# Designing a minibinder for an Actinomycetes ABC transporter related protein

The target is an ABC transporter related protein from Actinomycetes.

Target sequence: MAEDAAGAALEVRGLTAGYGSLAVIHDVSFSVGRGEIVGLLGRNGAGKTTTLMAIAGFLGRYGGEVRVDGTPLVGPAYRRSRGQVGIVLEGRSTFPSLTVRQNLQLAGAPVDEAVELFPELRTKLPLKAGVLSGGEQQMLALARTVGRHPTVLLIDELSFGLAPAVSERILERLRAVATALSAGVVLVEQHIHFAASFVDRALIMNEGLVRAEIPAAELAARESEIERLYLGGVDEAA

Starting binder sequence: MLEELSREELEELIREALEERPDVEDPFYLLYLVQIIVGEKIRERGKKPPKDAEDIVMEYMAERLKEALDEWEERERR

Predicted complex (target, then binder):
């Protein structure tokens, strides 16, 4: 873990953050390699979205450090995230009443490059984003984000509310993009089954703490253990 | 148990949030910040957001951004 930090796309070191005086995540540490997808798994309320927001700098840090490409991220998110960190939050990633083209233009994502990466959007450019299918809306959210060639992608529940086949297609596209950009990806998901096929390893969160780090190959075999971590933390007895 | 914030009250909070962040140029970062700020303001008032609060925020901001996009396109034609 520590030896891979010099070549990592993202390093999170002892991160503690929350809202006002209330810490929500505590001493969170992990790294993400270039082209690597790390899953951040847990139930709603485990601290997953708070972790993404703290990394991106939308929340003040009570402690710890975040490095992107070996350089500490300091200061507000909108200054320190200039092109290096792309973020897609659940439900807040596009402007539905603007066209697909307008969403890409506002993001500073070159339209031609975006539709090359996501060909499904080419015929949709003049349409309002709100009339797109759920899968197409998620593709637009990715397209607007990756068009600036970020080093780190922070993605909150990309597959939520989508049919399994659509989710699989979008996650396969995410893998291809992560490889093409050599980007480090943190993918927040709740469902172990979706994550197991698309991440390289997973961090299990409960109550603002990382409880386990599990290679993708072991996720299915350890599903019962992971579900117990989701529900009761380390203190629960059957 | 909490009373819902009215649409008019929500729009006022959006305006307040935008006035608090005049230095943010990236519209998607601004959208995220406005949603965070408005959420905090609703909680401070002891109310809950209307069911469609996120849609209202996005629509409010989209209308302002569309005006800027239209002005940009008009200048490009000159």
């Amino acid at each position: 873990m520590a030896e891979d930090a010099a070549g990592a796309a993202l390093e999170v070191r002892g991160l503690t953050a929350g809202y006002g005086s209330l810490a929500v995540i505590h001493d969170v540490s992990f790294s993400v390699g270039r082209g690597e997808i790390v899953g951040l798994l847990g139930r709603n309320g485990a601290g997953k979205t708070t972790t993404l927001m703290a990394i991106a700098g939308f929340l003040g840090r009570y402690g710890g450090e975040v490095r992107v490409d070996g350089t500490p991220l300091v200061g507000p998110a909108y200054r320190r995230s200039r092109g290096q960190v792309g973020i897609v939050l659940e439900g807040r990633s596009t402007f539905p009443s603007l066209t697909v083209r307008q969403n890409l233009q506002l993001a500073g994502a070159p339209v031609d490059e975006a539709v090359e990466l996501f060909p499904e959007l080419r015929t949709k450019l003049p349409l309002k984003a709100g009339v797109l299918s759920g899968g197409e809306q998620q593709m637009l959210a990715l397209a607007r984000t990756v068009g600036r060639h970020p080093t780190v992608l922070l993605i909150d529940e990309l597959s939520f509310g989508l049919a399994p086949a659509v989710s699989e297609r979008i996650l396969e596209r995410l893998r291809a993009v992560a490889t093409a950009l050599s980007a480090g990806v943190v993918l927040v998901e709740q469902h172990i089954h979706f994550a197991a096929s698309f991440v390289d390893r997973a961090l299990i969160m409960n109550e603002g703490l990382v409880r386990a780090e599990i290679p993708a190959a072991e996720l299915a075999a350890r599903e019962s253990e992971i579900e117990r971590l989701y529900l009761g933390g380390v203190d629960e007895a059957a | 148990m909490l009373e819902e914030l009215s649409r008019e009250e929500l729009e006022e909070l959006i305006r307040e949030a935008l006035e608090e962040r005049p230095d943010v140029e990236d519209p998607f970062y601004l959208l995220y910040l406005v949603q965070i700020i408005v959420g905090e303001k609703i909680r401070e008032r002891g109310k809950k957001p209307p069911k469609d609060a996120e849609d209202i925020v996005m629509e409010y901001m989209a209308e302002r951004l569309k005006e800027a996009l239209d002005e940009w396109e008009e200048r490009e034609r000159r």

All structures and binding effects described here are predictions rather than measurements, and they may be mistaken.

## The second and third helices

The first design combines D23W, Y29P and A62W, and computed binding falls far below that of the starting binder, the initial reference. There, loop residue D23 forms a hydrogen bond with target Y78 and a salt bridge with R79. Y29, in the second helix, lies against target F58, A77, Y78, S81 and I87 and hydrogen-bonds to the V85 backbone, while A62, in the third, meets target L98. The variant cannot be placed reliably. Proline removes a ring and may disturb the helix, but either tryptophan could share the blame.

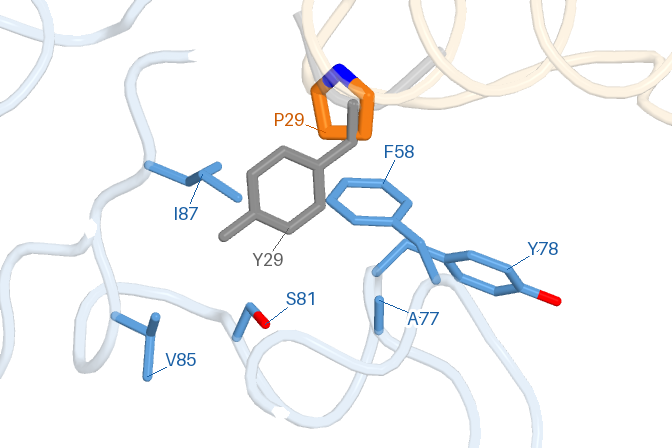
Y29P, overlaid on the reference pose near target F58, Y78 and I87, with the old side chain gray, the new one orange and target residues blue. Throughout, dashed lines are the polar contacts of just the one model drawn; only those that persist from model to model count as bonds in the text.

L31F leaves computed binding about level, and the reference stays. In the second helix, leucine touches target F95, whereas phenylalanine leans on target R92. Binder M58 picks up F95 and binder Q35 loses its packing against R92, so contacts seem merely to be traded.

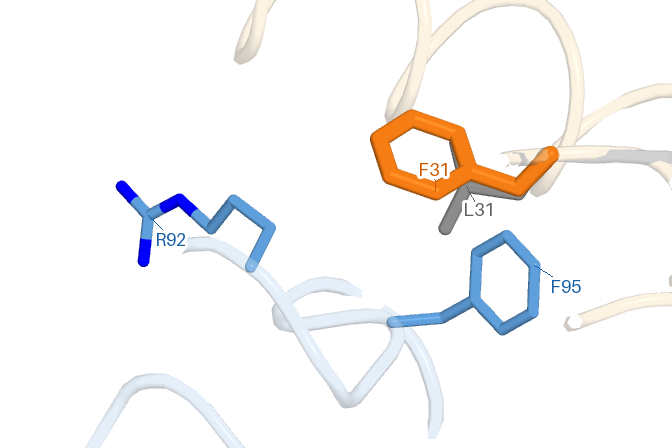
L31F beside target R92 and F95.

With Y29A and A62Y, the design underperforms badly in silico and has no dependable pose. Alanine cannot fill the space the Y29 ring occupies, and tyrosine may crowd target L98. As in the first design, both positions change, so their effects cannot be separated.

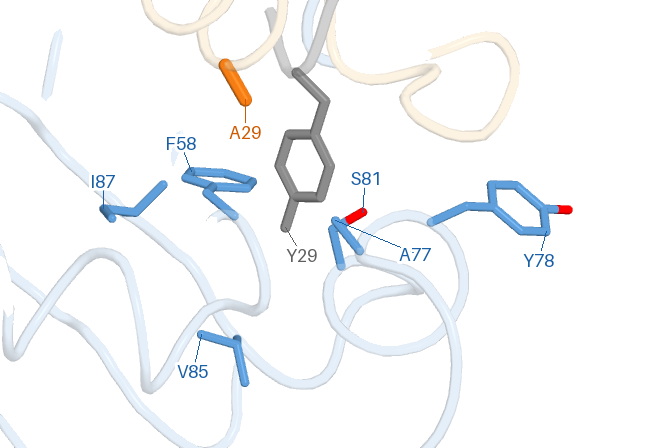
Y29A among target F58, A77, Y78, S81, V85 and I87.

E59F, M61L and L69Y, all in the third helix, make a poorer predicted binder. In the reference, E59 hydrogen-bonds to target S97, M61 grazes F95 and L69 rests against Q102 and L106. Phenylalanine cannot keep that hydrogen bond, and tyrosine may be too bulky at 69, but the variant's placement is too uncertain to tell.

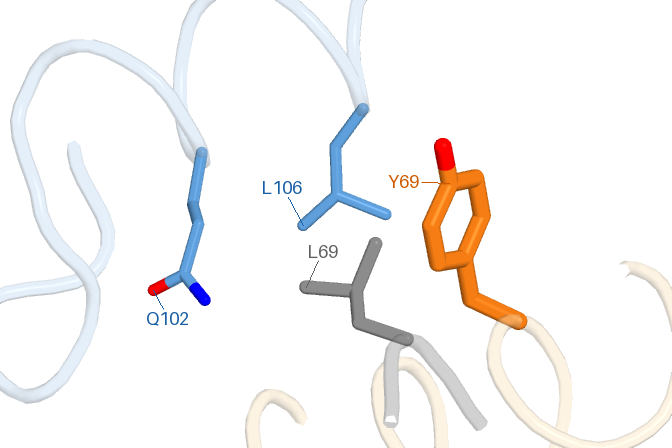
L69Y beside target Q102 and L106.

When F28H is paired with L65K, computed binding goes down sharply. Binder F28, in the second helix, nestles among target S93, F95, N103, L106, A107 and R144, and binder L65 covers F95 and L106 from the third. No convincing complex emerges. Both substitutions bring polarity to the same nonpolar patch, which probably makes it costlier to bury.

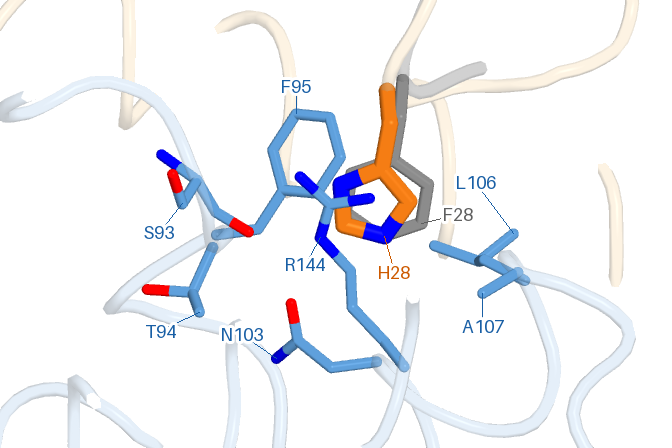
F28H, overlaid on the reference pose, with target F95, N103, L106, A107 and R144.

Y29W outperforms the starting binder in silico and becomes the reference. Tryptophan gives up the hydrogen bond to the target V85 backbone and the contact with S81. It keeps F58, A77, Y78 and I87, and now also presses against A56 and V85. Its broader ring appears to cover this largely hydrophobic site well enough to outweigh the lost bond.

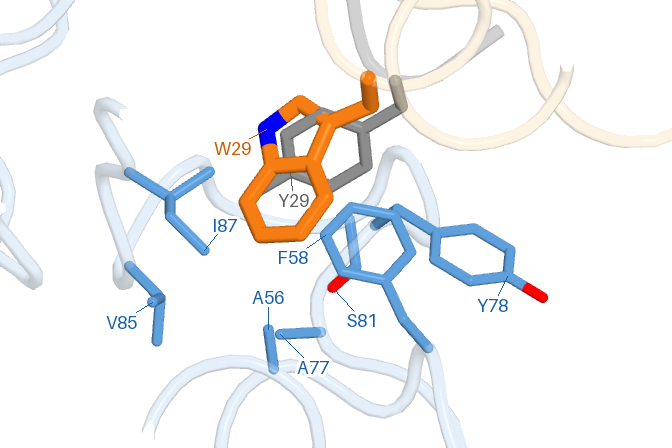
Y29W among target A56, F58, A77, Y78, V85 and I87.

The next design adds S6T, M58T and E71A. Computed binding goes up, and all three are carried forward. Position 6, in a loop, and position 71, in the third helix, make no lasting target contact before or after. Binder M58 lies against target R92 and P96, whereas the shorter threonine meets F95, which binder A62 now reaches too. A closer fit around F95 is plausible, although no substitution is tested alone.

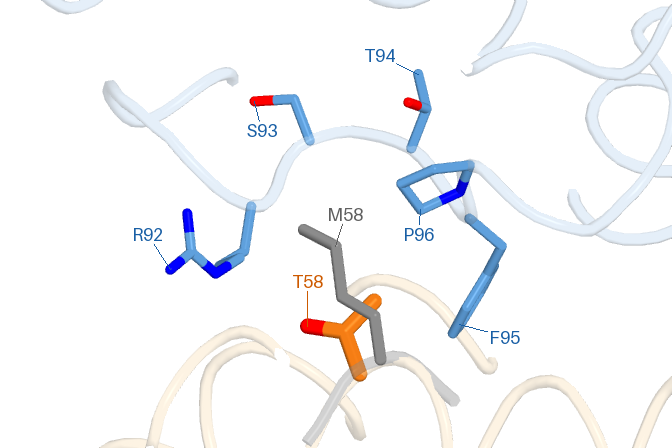
M58T beside target R92, F95 and P96.

## The aromatic sites and their polar rim

F28T, W29E and E54I together underperform the new reference in silico. T28 touches and hydrogen-bonds to target R144 but abandons F95, N103, L106 and A107. E29 retains only Y78 from the tryptophan's site, and binder Y32 loses its hydrogen bonds to target S93 and R144. In the third helix, I54 does lie against target R92, which the glutamate only brushes. Losing the aromatic rings is the likeliest cost.

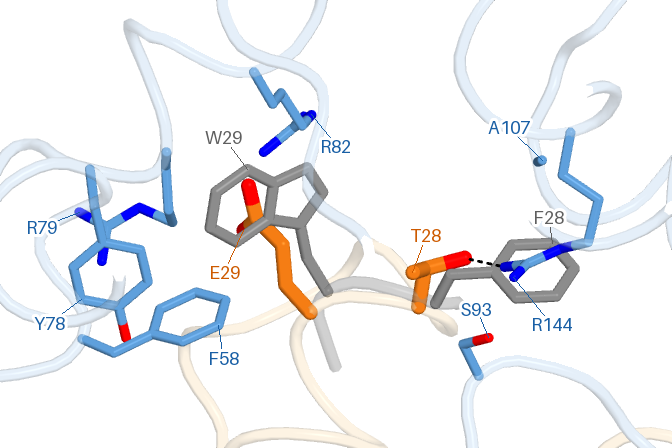
W29E and F28T, with target F58, Y78, A107 and R144.

R21D with E54N is neither a better nor a poorer predicted binder, and is not kept. In the loop before the second helix, R21 only skims target Y78. D21 forms a salt bridge with target R79, but binder D23 loses its own, so one ion pair replaces another. N54 remains as marginal to target R92 as the glutamate.

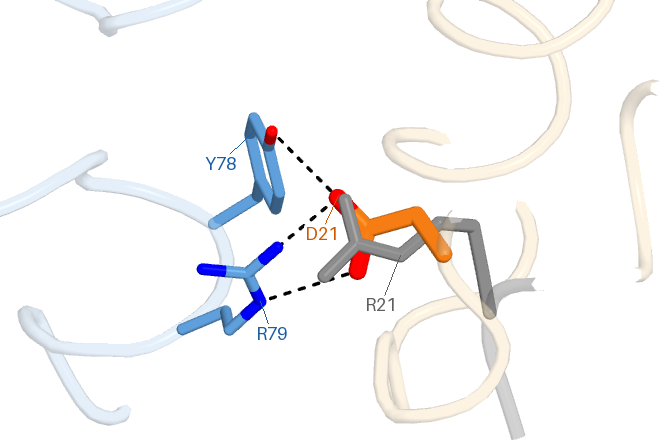
R21D near target Y78 and R79.

Combining E54L with E63P gives a better predicted binder, which becomes the reference. Leucine settles against target R92, plausibly along the nonpolar stem of the arginine. Binder L31 gains contact with target S93, and binder Y32 with V88 and S93, while the hydrogen bond from E59 to target S97 and the contact of A62 with F95 disappear. Position 63 has no stable target contact as either residue. Proline may reshape the third helix there, so leucine cannot take sole credit.

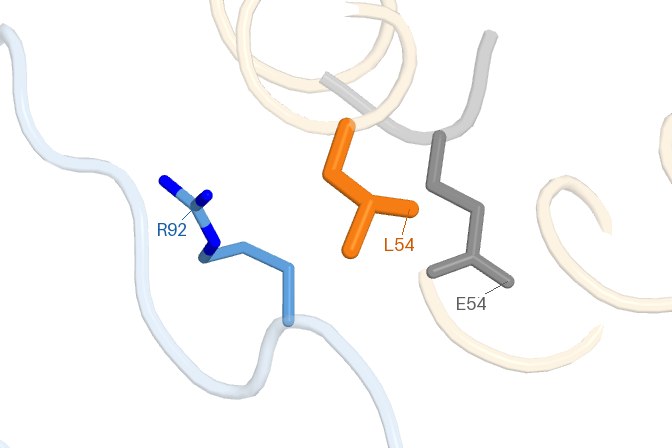
E54L beside target R92.

With D26N alone, computed binding drops steeply. D26, in the loop just before the second helix, forms a salt bridge with target R148, and the variant finds no trustworthy pose. Asparagine is nearly the same size as aspartate but neutral, which suggests that the charge matters. Aspartate may also stabilize the start of the helix.

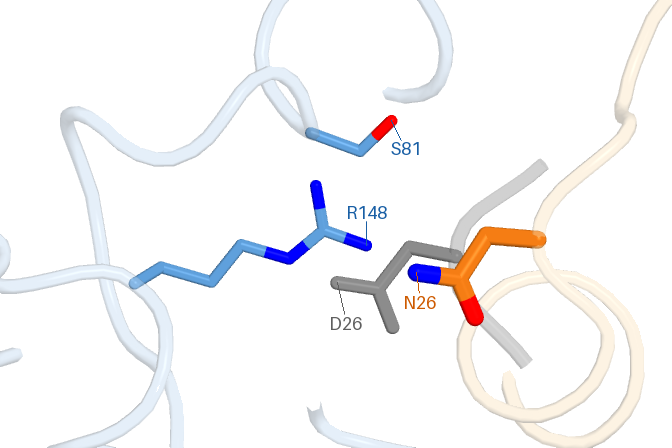
D26N, overlaid on the reference pose, near target S81 and R148.

## The faces toward target L89 to Q102

A53Q performs much like the reference in silico and is set aside. Neither side chain at this third-helix position engages the target consistently. Elsewhere, binder P27 gains target F95 and binder F28 gains S93, while L31 loses S93 and Y32 loses its packing with V88 and S93. These shifts apparently cancel.

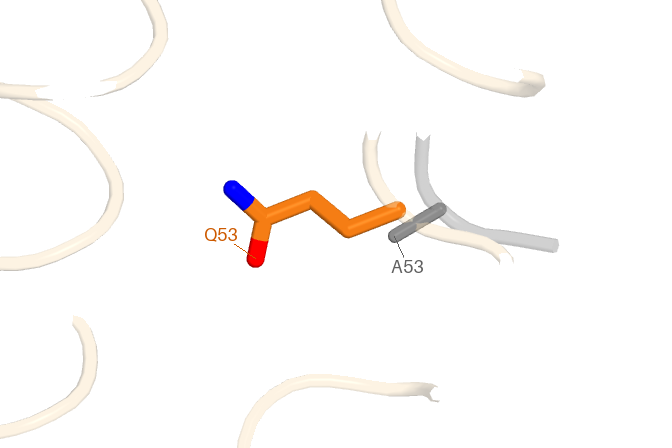
A53Q, with no target residue close enough to be drawn.

D23R and Y32W produce a far poorer predicted binder, with no well-defined pose. In this reference, D23 has no persistent target contact. Y32, in the second helix, lies against target F58, I87, V88, L89 and S93, and hydrogen-bonds to S93, R144 and the L89 backbone. Tryptophan is larger and lacks the hydroxyl, so it probably disrupts this network, though arginine at 23 could also be repelled by target R79.

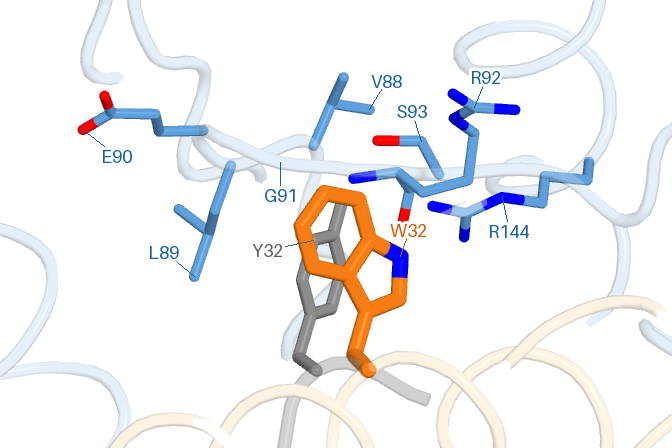
Y32W, overlaid on the reference pose, with target V88, L89, R92, S93 and R144.

Computed binding goes down with K66M, in the third helix. Lysine rests against target L98; methionine keeps that contact and adds Q102, while binder L31 loses target S93. The contacts do not clearly explain the decline, and an added contact evidently guarantees no gain.

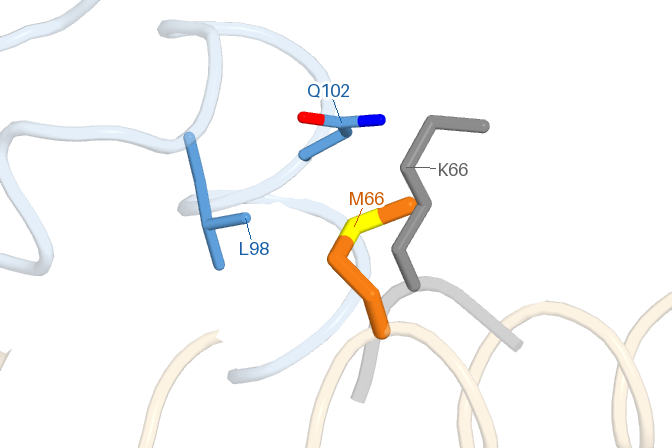
K66M beside target L98 and Q102.

Y32I underperforms the reference by a wide margin in silico and cannot be positioned with confidence. Isoleucine is hydrophobic, but it lacks both the ring that lies against target F58 and I87 and the hydroxyl available to polar partners. Taken with the Y32W design, this suggests that the site needs tyrosine's particular shape and hydrogen bonding.

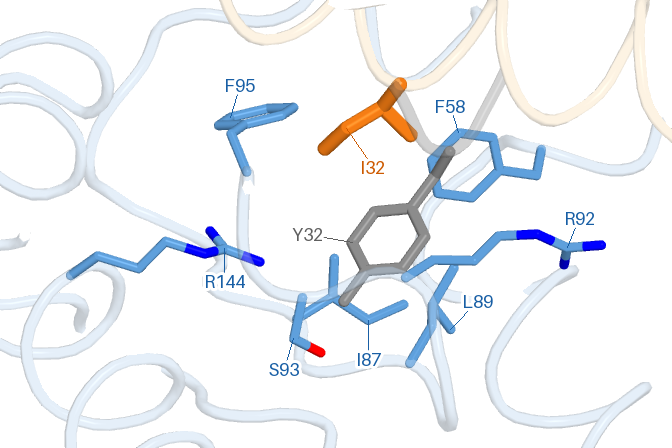
Y32I among target F58, I87, L89, S93 and R144.

## The whole interface

The best design overall is the reference established by E54L and E63P, which also carries Y29W, S6T, M58T and E71A. It is a far better predicted binder than the starting sequence, and its interface is modelled with confidence.

Final binder sequence: MLEELTREELEELIREALEERPDVEDPFWLLYLVQIIVGEKIRERGKKPPKDALDIVTEYMAPRLKEALDAWEERERR

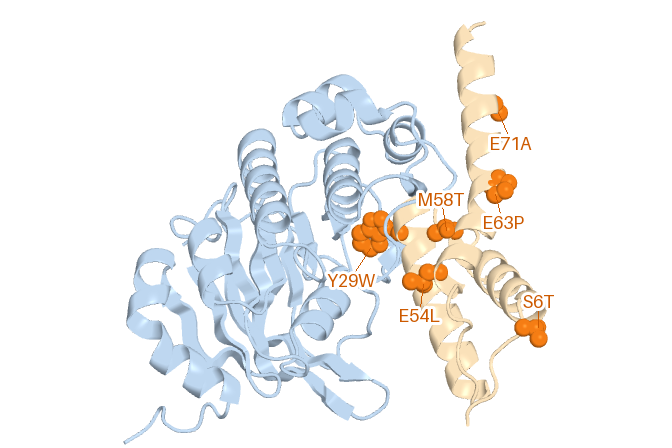
The final complex, with the target pale blue, the binder pale orange and side chains that differ from the start as orange spheres.

The predictions favor a binder anchored by aromatic side chains on its second helix. F28 occupies the target site formed by F95, L106 and A107, although it is only ever replaced alongside other residues. Position 29 prefers tryptophan to tyrosine for the hydrophobic surface around target A56, F58 and I87. Y32 combines ring packing with hydrogen bonds to target S93, R144 and the L89 backbone. Just ahead of these, position 26 calls for a negative charge facing target R148.

The third helix supplies mostly nonpolar support, with L65 and L69 against target L106. Leucine at 54, by target R92, and threonine at 58, by target F95, are favored as parts of combined substitutions.

The predictions argue against neutralizing D26, replacing Y32, putting small or polar residues in place of the rings at 28 and 29, and exchanging K66 for methionine. Substitutions that only move a contact from one binder residue to another, as around positions 21 and 31, offer no computed advantage.